# Editing a minibinder against a biotin carboxyl carrier protein

The target is the biotin carboxyl carrier protein subunit of acetyl-CoA carboxylase, from the Bacteroidota/Chlorobiota group.

Target sequence: MKYEAMFNDTAWPVELNTDKNSALINGKTLDYDIEHIGTDRWLLRTGVHTHILSNLTRNGTVLEFTLNGQWVTMEVRDEKDLLLDKLGFKAGTTGGEGKLSAPMPGKILKVLVNSGGAVKAGNPVIILEAMKMENELKSPVDGTLIAIHVDEGQSVEKNELLLEIETIG

Starting binder, 73 residues: SEEEERRRERFFRYLGQFHFYLMMAAEDEEEGDEEGERNALQQAYAYAVDLHEEFGVPEEDLERMRDRILRRR

The structures and binding changes described here are all computational predictions, with no measurement to confirm them.

## The start of helix 2, and helix 3

We begin with Glu35→Ala in the binder's helix 2, where glutamate rests against the target's Asn159. The predicted stability of the complex holds level. Alanine hardly reaches Asn159, but binder Asp33 gains a hydrogen bond to it, perhaps compensating. The starting binder remains the parent sequence, which is replaced only when a design improves on it.

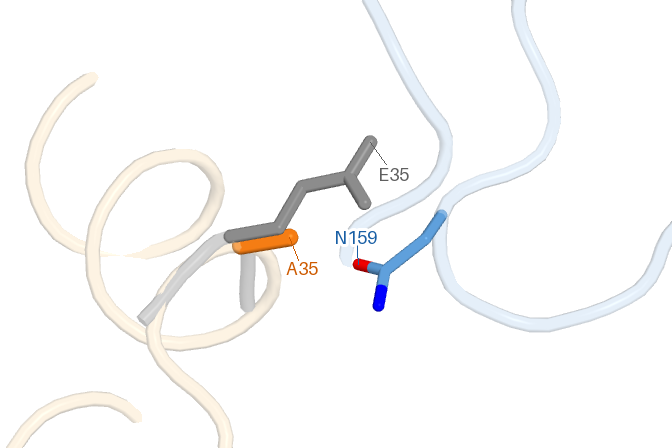
Glu35→Ala beside target Asn159, with the old side chain gray, the new one orange and target residues blue. Here and below, any dashes link polar atoms that lie close in one sampled model; the text follows the consensus of the predictions, so the two can differ.

Next comes Arg71→Trp in helix 3, where arginine makes no lasting contact with the target. The edit is predicted to leave stability unchanged. Tryptophan finds no partner either, so its large ring apparently goes unused.

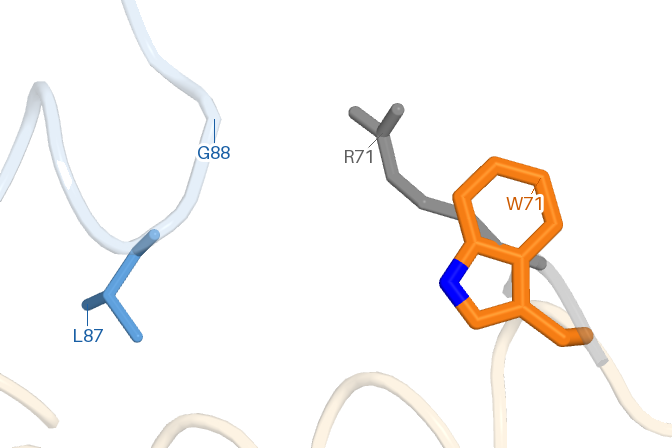
Arg71→Trp, with target Leu87 and Gly88.

Near the start of that helix, Glu59→Pro removes a glutamate that touches target Leu83 and forms a salt bridge with target Lys86. This is predicted to stabilize the complex, and the design becomes the parent sequence. Proline only grazes those residues, so contacts don't explain the gain. Its rigid ring often suits a helix's first turn, which may help here.

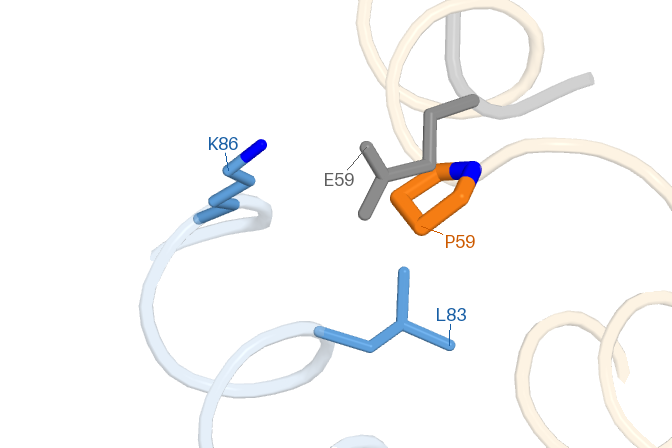
Glu59→Pro, with target Leu83 and Lys86.

## Around the target's Lys158 and Asn159

Asp33→Glu lengthens a binder loop residue that pairs with target Lys158. Predicted stability stays where it was. Glutamate holds no steady contact, suggesting that this salt bridge is dispensable.

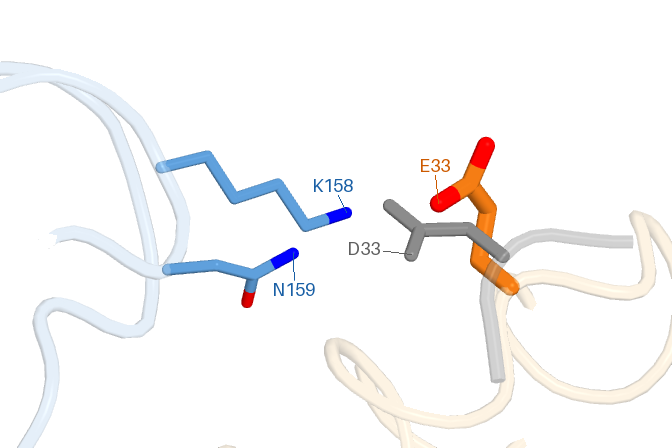
Asp33→Glu, with target Lys158 and Asn159.

We return to the glutamate against target Asn159 with Glu35→Tyr. The design is predicted to destabilize the complex. Tyrosine touches Asn159 and hydrogen-bonds to target Ser101, so added contacts don't account for the loss. Since alanine was tolerated, the ring may simply fit poorly.

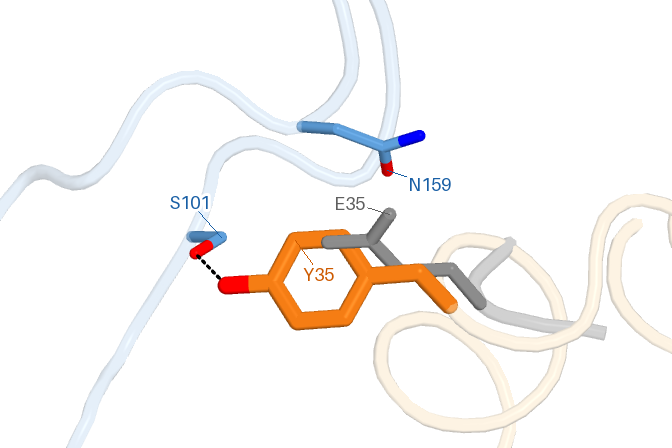
Glu35→Tyr, with target Ser101 and Asn159.

## Helix 2 along the target's strand

Consider Gln43→Thr. Glutamine lies against target Leu137 and hydrogen-bonds to the backbone of target Lys138. The edit is predicted to destabilize the complex severely. No reliable binding arrangement emerges, so the explanation is tentative: threonine is probably too short to reach that backbone, and its branched side chain is less suited to a helix.

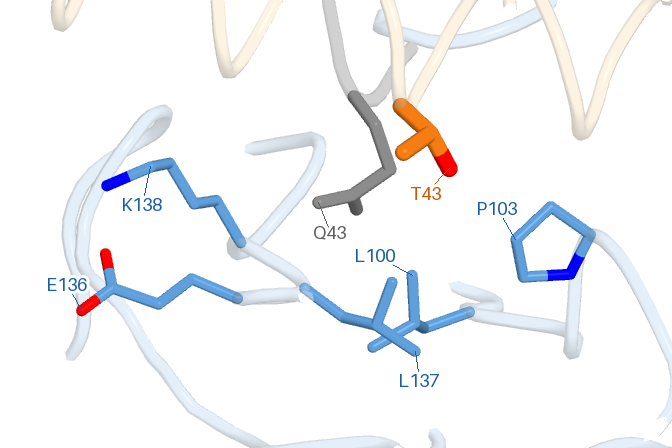
Gln43→Thr, with target Leu100, Pro103 and Glu136 through Lys138.

One turn earlier, Asn39→Ser shortens a hydrogen-bond partner of target Asn159. This is predicted to destabilize the complex. Serine touches target Pro103 instead, and binder Tyr14 loses its hydrogen bond to target Lys138. Asparagine's reach probably helps hold the binder in register.

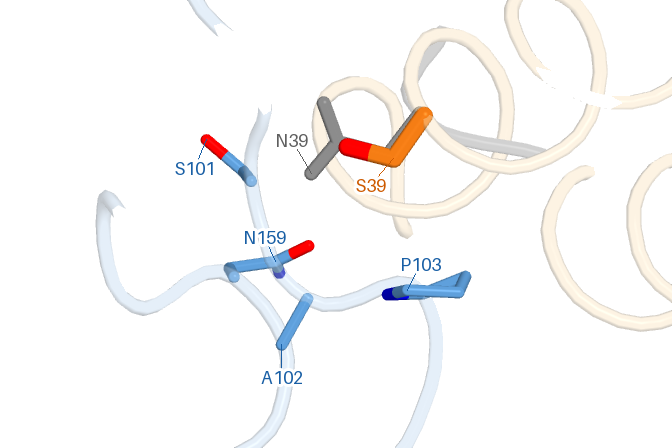
Asn39→Ser, with target Ser101 through Pro103 and Asn159.

Ala46→Ile enlarges a residue nestled against target Lys138. We see a predicted destabilization. Isoleucine adds contact with target Pro140, but binder Met24 leaves target Pro103 and binder Asp50 leaves target Gly122. The extra bulk seems to shift the partners.

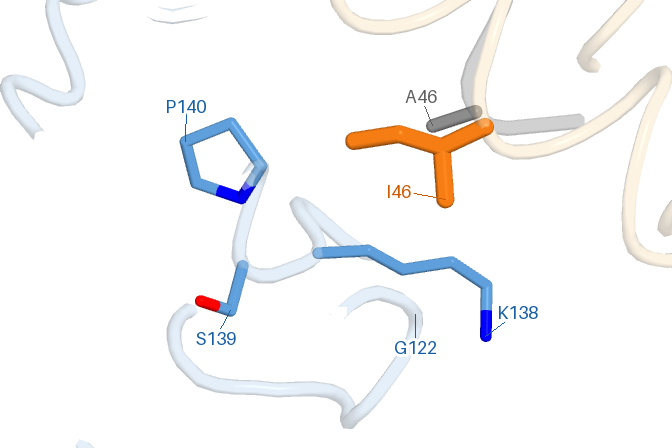
Ala46→Ile, with target Gly122 and Lys138 through Pro140.

Now we combine Tyr21→Phe, Glu35→His, Gln43→Val and Arg66→Tyr. On the target, Tyr21 of helix 1 touches Pro103 and Met104, Glu35 touches Asn159, Gln43 bonds to the Lys138 backbone, and Arg66 bonds to the Leu87 backbone. Together the edits are predicted to destabilize the complex sharply. Phenylalanine keeps its packing and histidine scarcely meets Asn159, while both backbone hydrogen bonds disappear, as does binder Tyr14's bond. Valine is a suspect, given the threonine result, but no edit can be singled out.

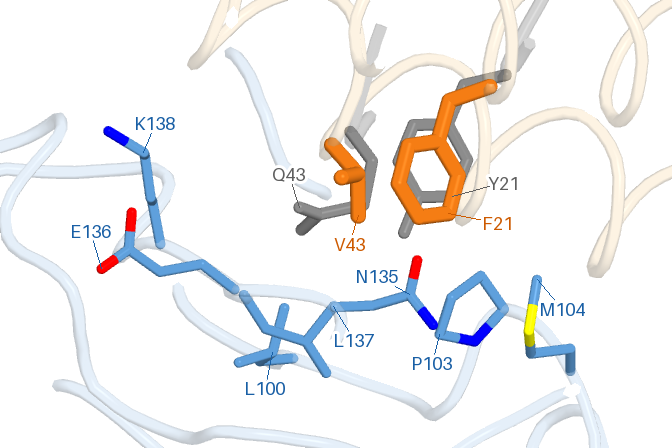
Tyr21→Phe and Gln43→Val, with target Pro103, Met104, Leu137 and Lys138 among the residues drawn.

Further along helix 2, Asp50→Ala removes a salt bridge to target Lys138 and a contact with target Gly122. The edit is predicted to stabilize the complex greatly, and we carry it into the parent sequence. Alanine sits against Lys138, and binder Val49 now reaches target Ala121. Stripping water from a carboxylate is costly, and this salt bridge may never have repaid that cost. A methyl group can lie along the lysine's hydrocarbon stem, and alanine also favors a helix.

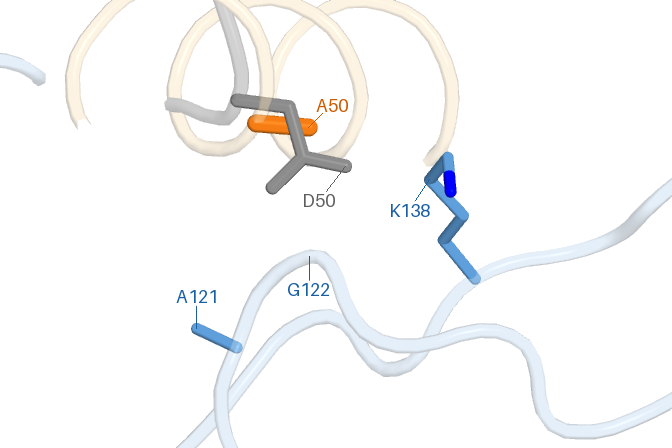
Asp50→Ala, with target Ala121, Gly122 and Lys138.

Glu53→Lys reverses a charge that pairs with target Lys80. The predicted effect is neutral. The new lysine merely brushes target Ala121 and Asp142, so the old ion pair seems to contribute little.

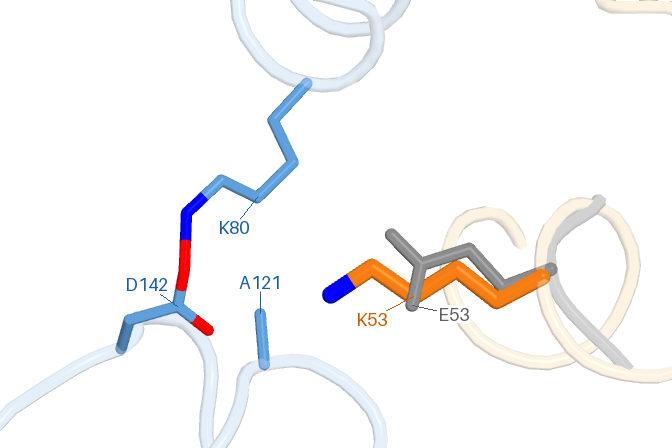
Glu53→Lys, with target Lys80, Ala121 and Asp142.

With Tyr47→Arg, we replace a ring that lies on target Lys138 and hydrogen-bonds to the backbone of target Glu136. A large destabilization is predicted. Arginine keeps both contacts, yet binder Tyr14 and Ala50 lose their hold on Lys138, and binder Val49 leaves target Ala121. A positive charge beside the lysine plausibly upsets the whole cluster.

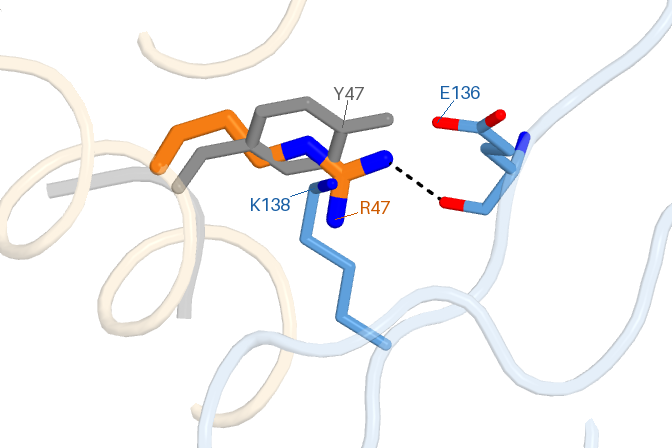
Tyr47→Arg, with target Glu136 and Lys138.

## The flanking helices and the target's Leu87 patch

In helix 1, Tyr21→Leu replaces the ring touching target Pro103 and Met104. The complex is predicted to be about as stable as before. Leucine retains Pro103, although it and binder Phe20 both lose Met104. A smaller nonpolar side chain appears sufficient.

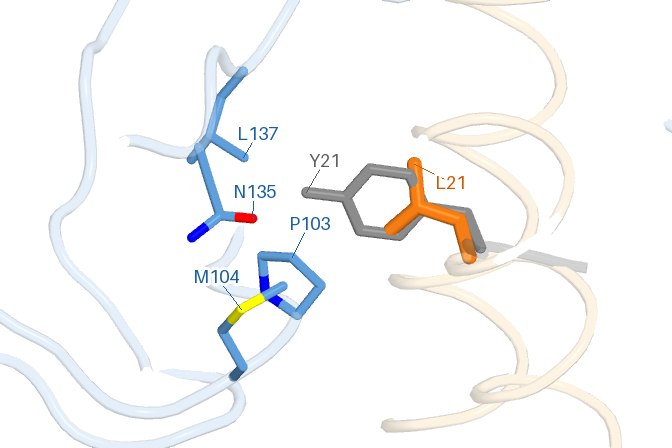
Tyr21→Leu, with target Pro103, Met104, Asn135 and Leu137.

In helix 3, Arg66→Gln alters a residue that touches target Leu87 and bonds to its backbone. No appreciable change is predicted. Glutamine keeps the packing without the hydrogen bond, and a new salt bridge from binder Glu63 to target Lys86 may make up the difference.

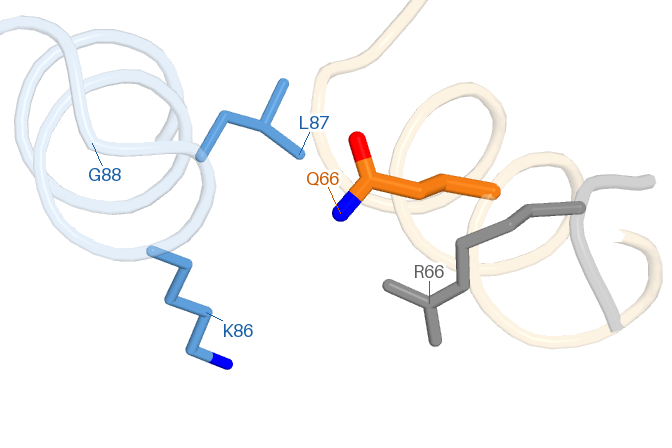
Arg66→Gln, with target Lys86, Leu87 and Gly88.

Asp28→Glu extends helix 1's salt-bridge partner for target Lys158. Predicted stability is unaffected. The bridge survives, presumably because the flexible lysine accommodates either length.

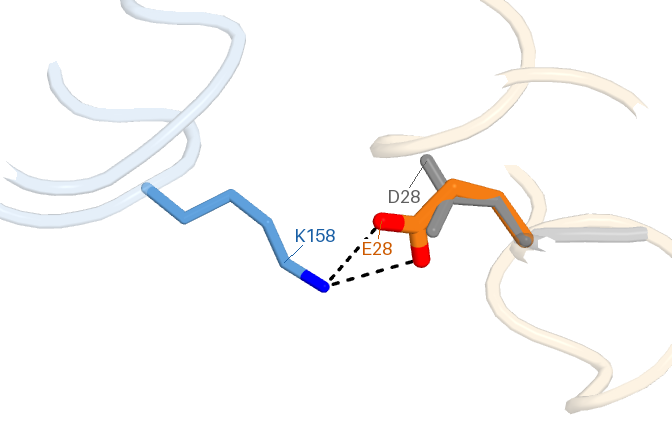
Asp28→Glu, with target Lys158.

The next design joins Phe20→Met, Tyr21→Phe, Glu35→Gln and Glu63→Arg. On the target, Phe20 touches Met104 and Met131, Tyr21 touches Pro103 and Met104, Glu35 meets Asn159, and Glu63 only skims Lys86 and Leu87. The combination is predicted to stabilize the complex, and all four edits enter the parent sequence. Methionine makes little contact, phenylalanine keeps Pro103, and glutamine keeps Asn159. Arginine settles against target Leu87 and Gly88. Binder Tyr45 and Ala48 also gain Leu87, while binder Ala44 takes over target Phe89 from binder Leu41. Better coverage of this nonpolar patch could explain the gain, though we cannot credit any one edit.

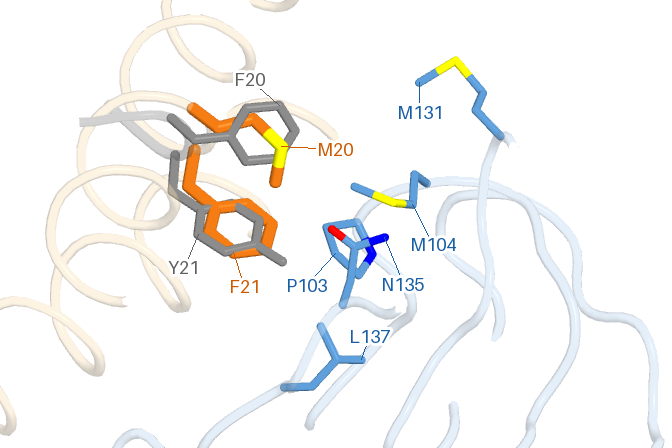
Tyr21→Phe and Phe20→Met, with target Pro103, Met104, Met131, Asn135 and Leu137.

Now take Asp28→Asn, Tyr45→Met, Ala48→Leu and Arg66→Asp. Asp28 pairs with target Lys158, and Tyr45 spans target Leu84, Leu87, Phe89 and Thr94. Ala48 touches target Leu87, while Arg66 now meets target Phe89 and bonds to the backbone of target Gly88. These edits are predicted to destabilize the complex. Asparagine still hydrogen-bonds to Lys158, but methionine shifts toward target Lys80 and Leu83, leucine loses Leu87, and aspartate has no stable partner. Binder Gln42 also loses its bond to the target's Thr94 backbone. The patch seems to repack less favorably, with no single cause isolated.

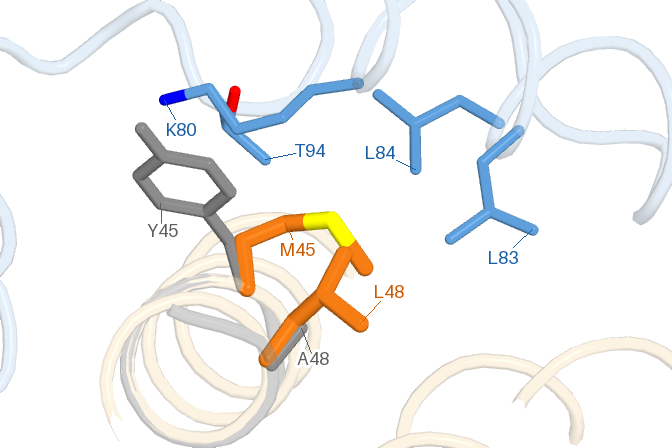
Tyr45→Met and Ala48→Leu, with the old binder laid onto the new pose beside target Lys80, Leu83, Leu84 and Thr94.

Another design combines Arg13→Glu, Ala40→Asp, Ala46→Ile and Arg66→Asn. On the target, Arg13 is in faint contact with Glu136 and Ala40 with Pro103, while Ala46 meets Lys138 and Arg66 meets Gly88 and Phe89. The set is predicted to destabilize the complex markedly. Glutamate makes no lasting contact, aspartate stays marginal, and asparagine bonds to the target's Leu87 backbone. Isoleucine again reaches target Pro140, while binder Tyr14 and Ala50 lose target Lys138. Isoleucine was unfavorable alone, and the new acids may add repulsion from Glu136 or a cost of burial.

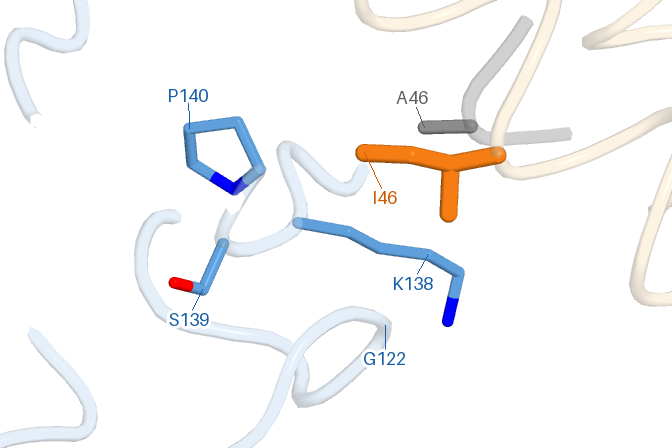
Ala46→Ile, with target Gly122 and Lys138 through Pro140.

## The interface as a whole

The best design carries Glu59→Pro, Asp50→Ala, Phe20→Met, Tyr21→Phe, Glu35→Gln and Glu63→Arg. It is predicted to stabilize the complex greatly relative to the start, and its interface is modelled with confidence.

Final binder: SEEEERRRERFFRYLGQFHMFLMMAAEDEEEGDEQGERNALQQAYAYAVALHEEFGVPPEDLRRMRDRILRRR

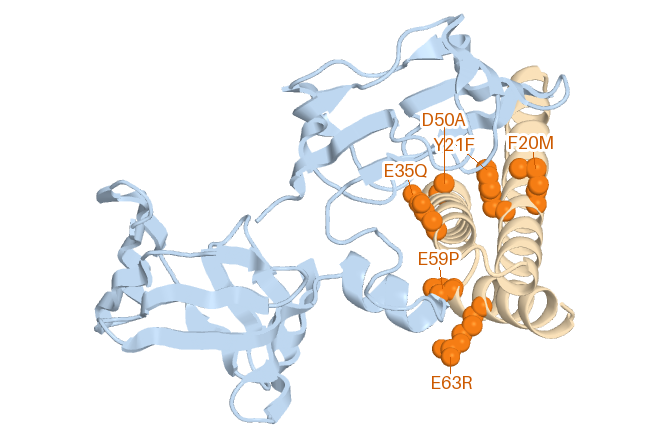
The final complex, with the target pale blue, the binder pale orange and side chains that differ from the start as orange spheres.

The predictions favor a close, uncharged fit around the target's Lys138, built mainly from binder helix 2. That means small side chains at binder positions 46 and 50, tyrosine at 47, and glutamine at 43 to reach the target's backbone. Binder Tyr14 is never edited, but its bond to Lys138 vanishes in several unfavorable designs. Asparagine at binder position 39 suits target Asn159, and proline is favored at binder position 59.

The target's Leu87 and Phe89 appear to welcome packing from binder Tyr45, Ala44, Ala48 and Arg63, although none of these is tested alone. Target Pro103 accepts either an aromatic or an aliphatic partner at binder position 21.

The predictions argue against bulk at binder position 46, short branched residues at 43, arginine at 47, aspartate at 50 and tyrosine at 35. Salt bridges deserve no automatic protection: those from binder positions 33 and 53 seem expendable, and the edits that remove them at 50 and 59 are predicted to stabilize the complex.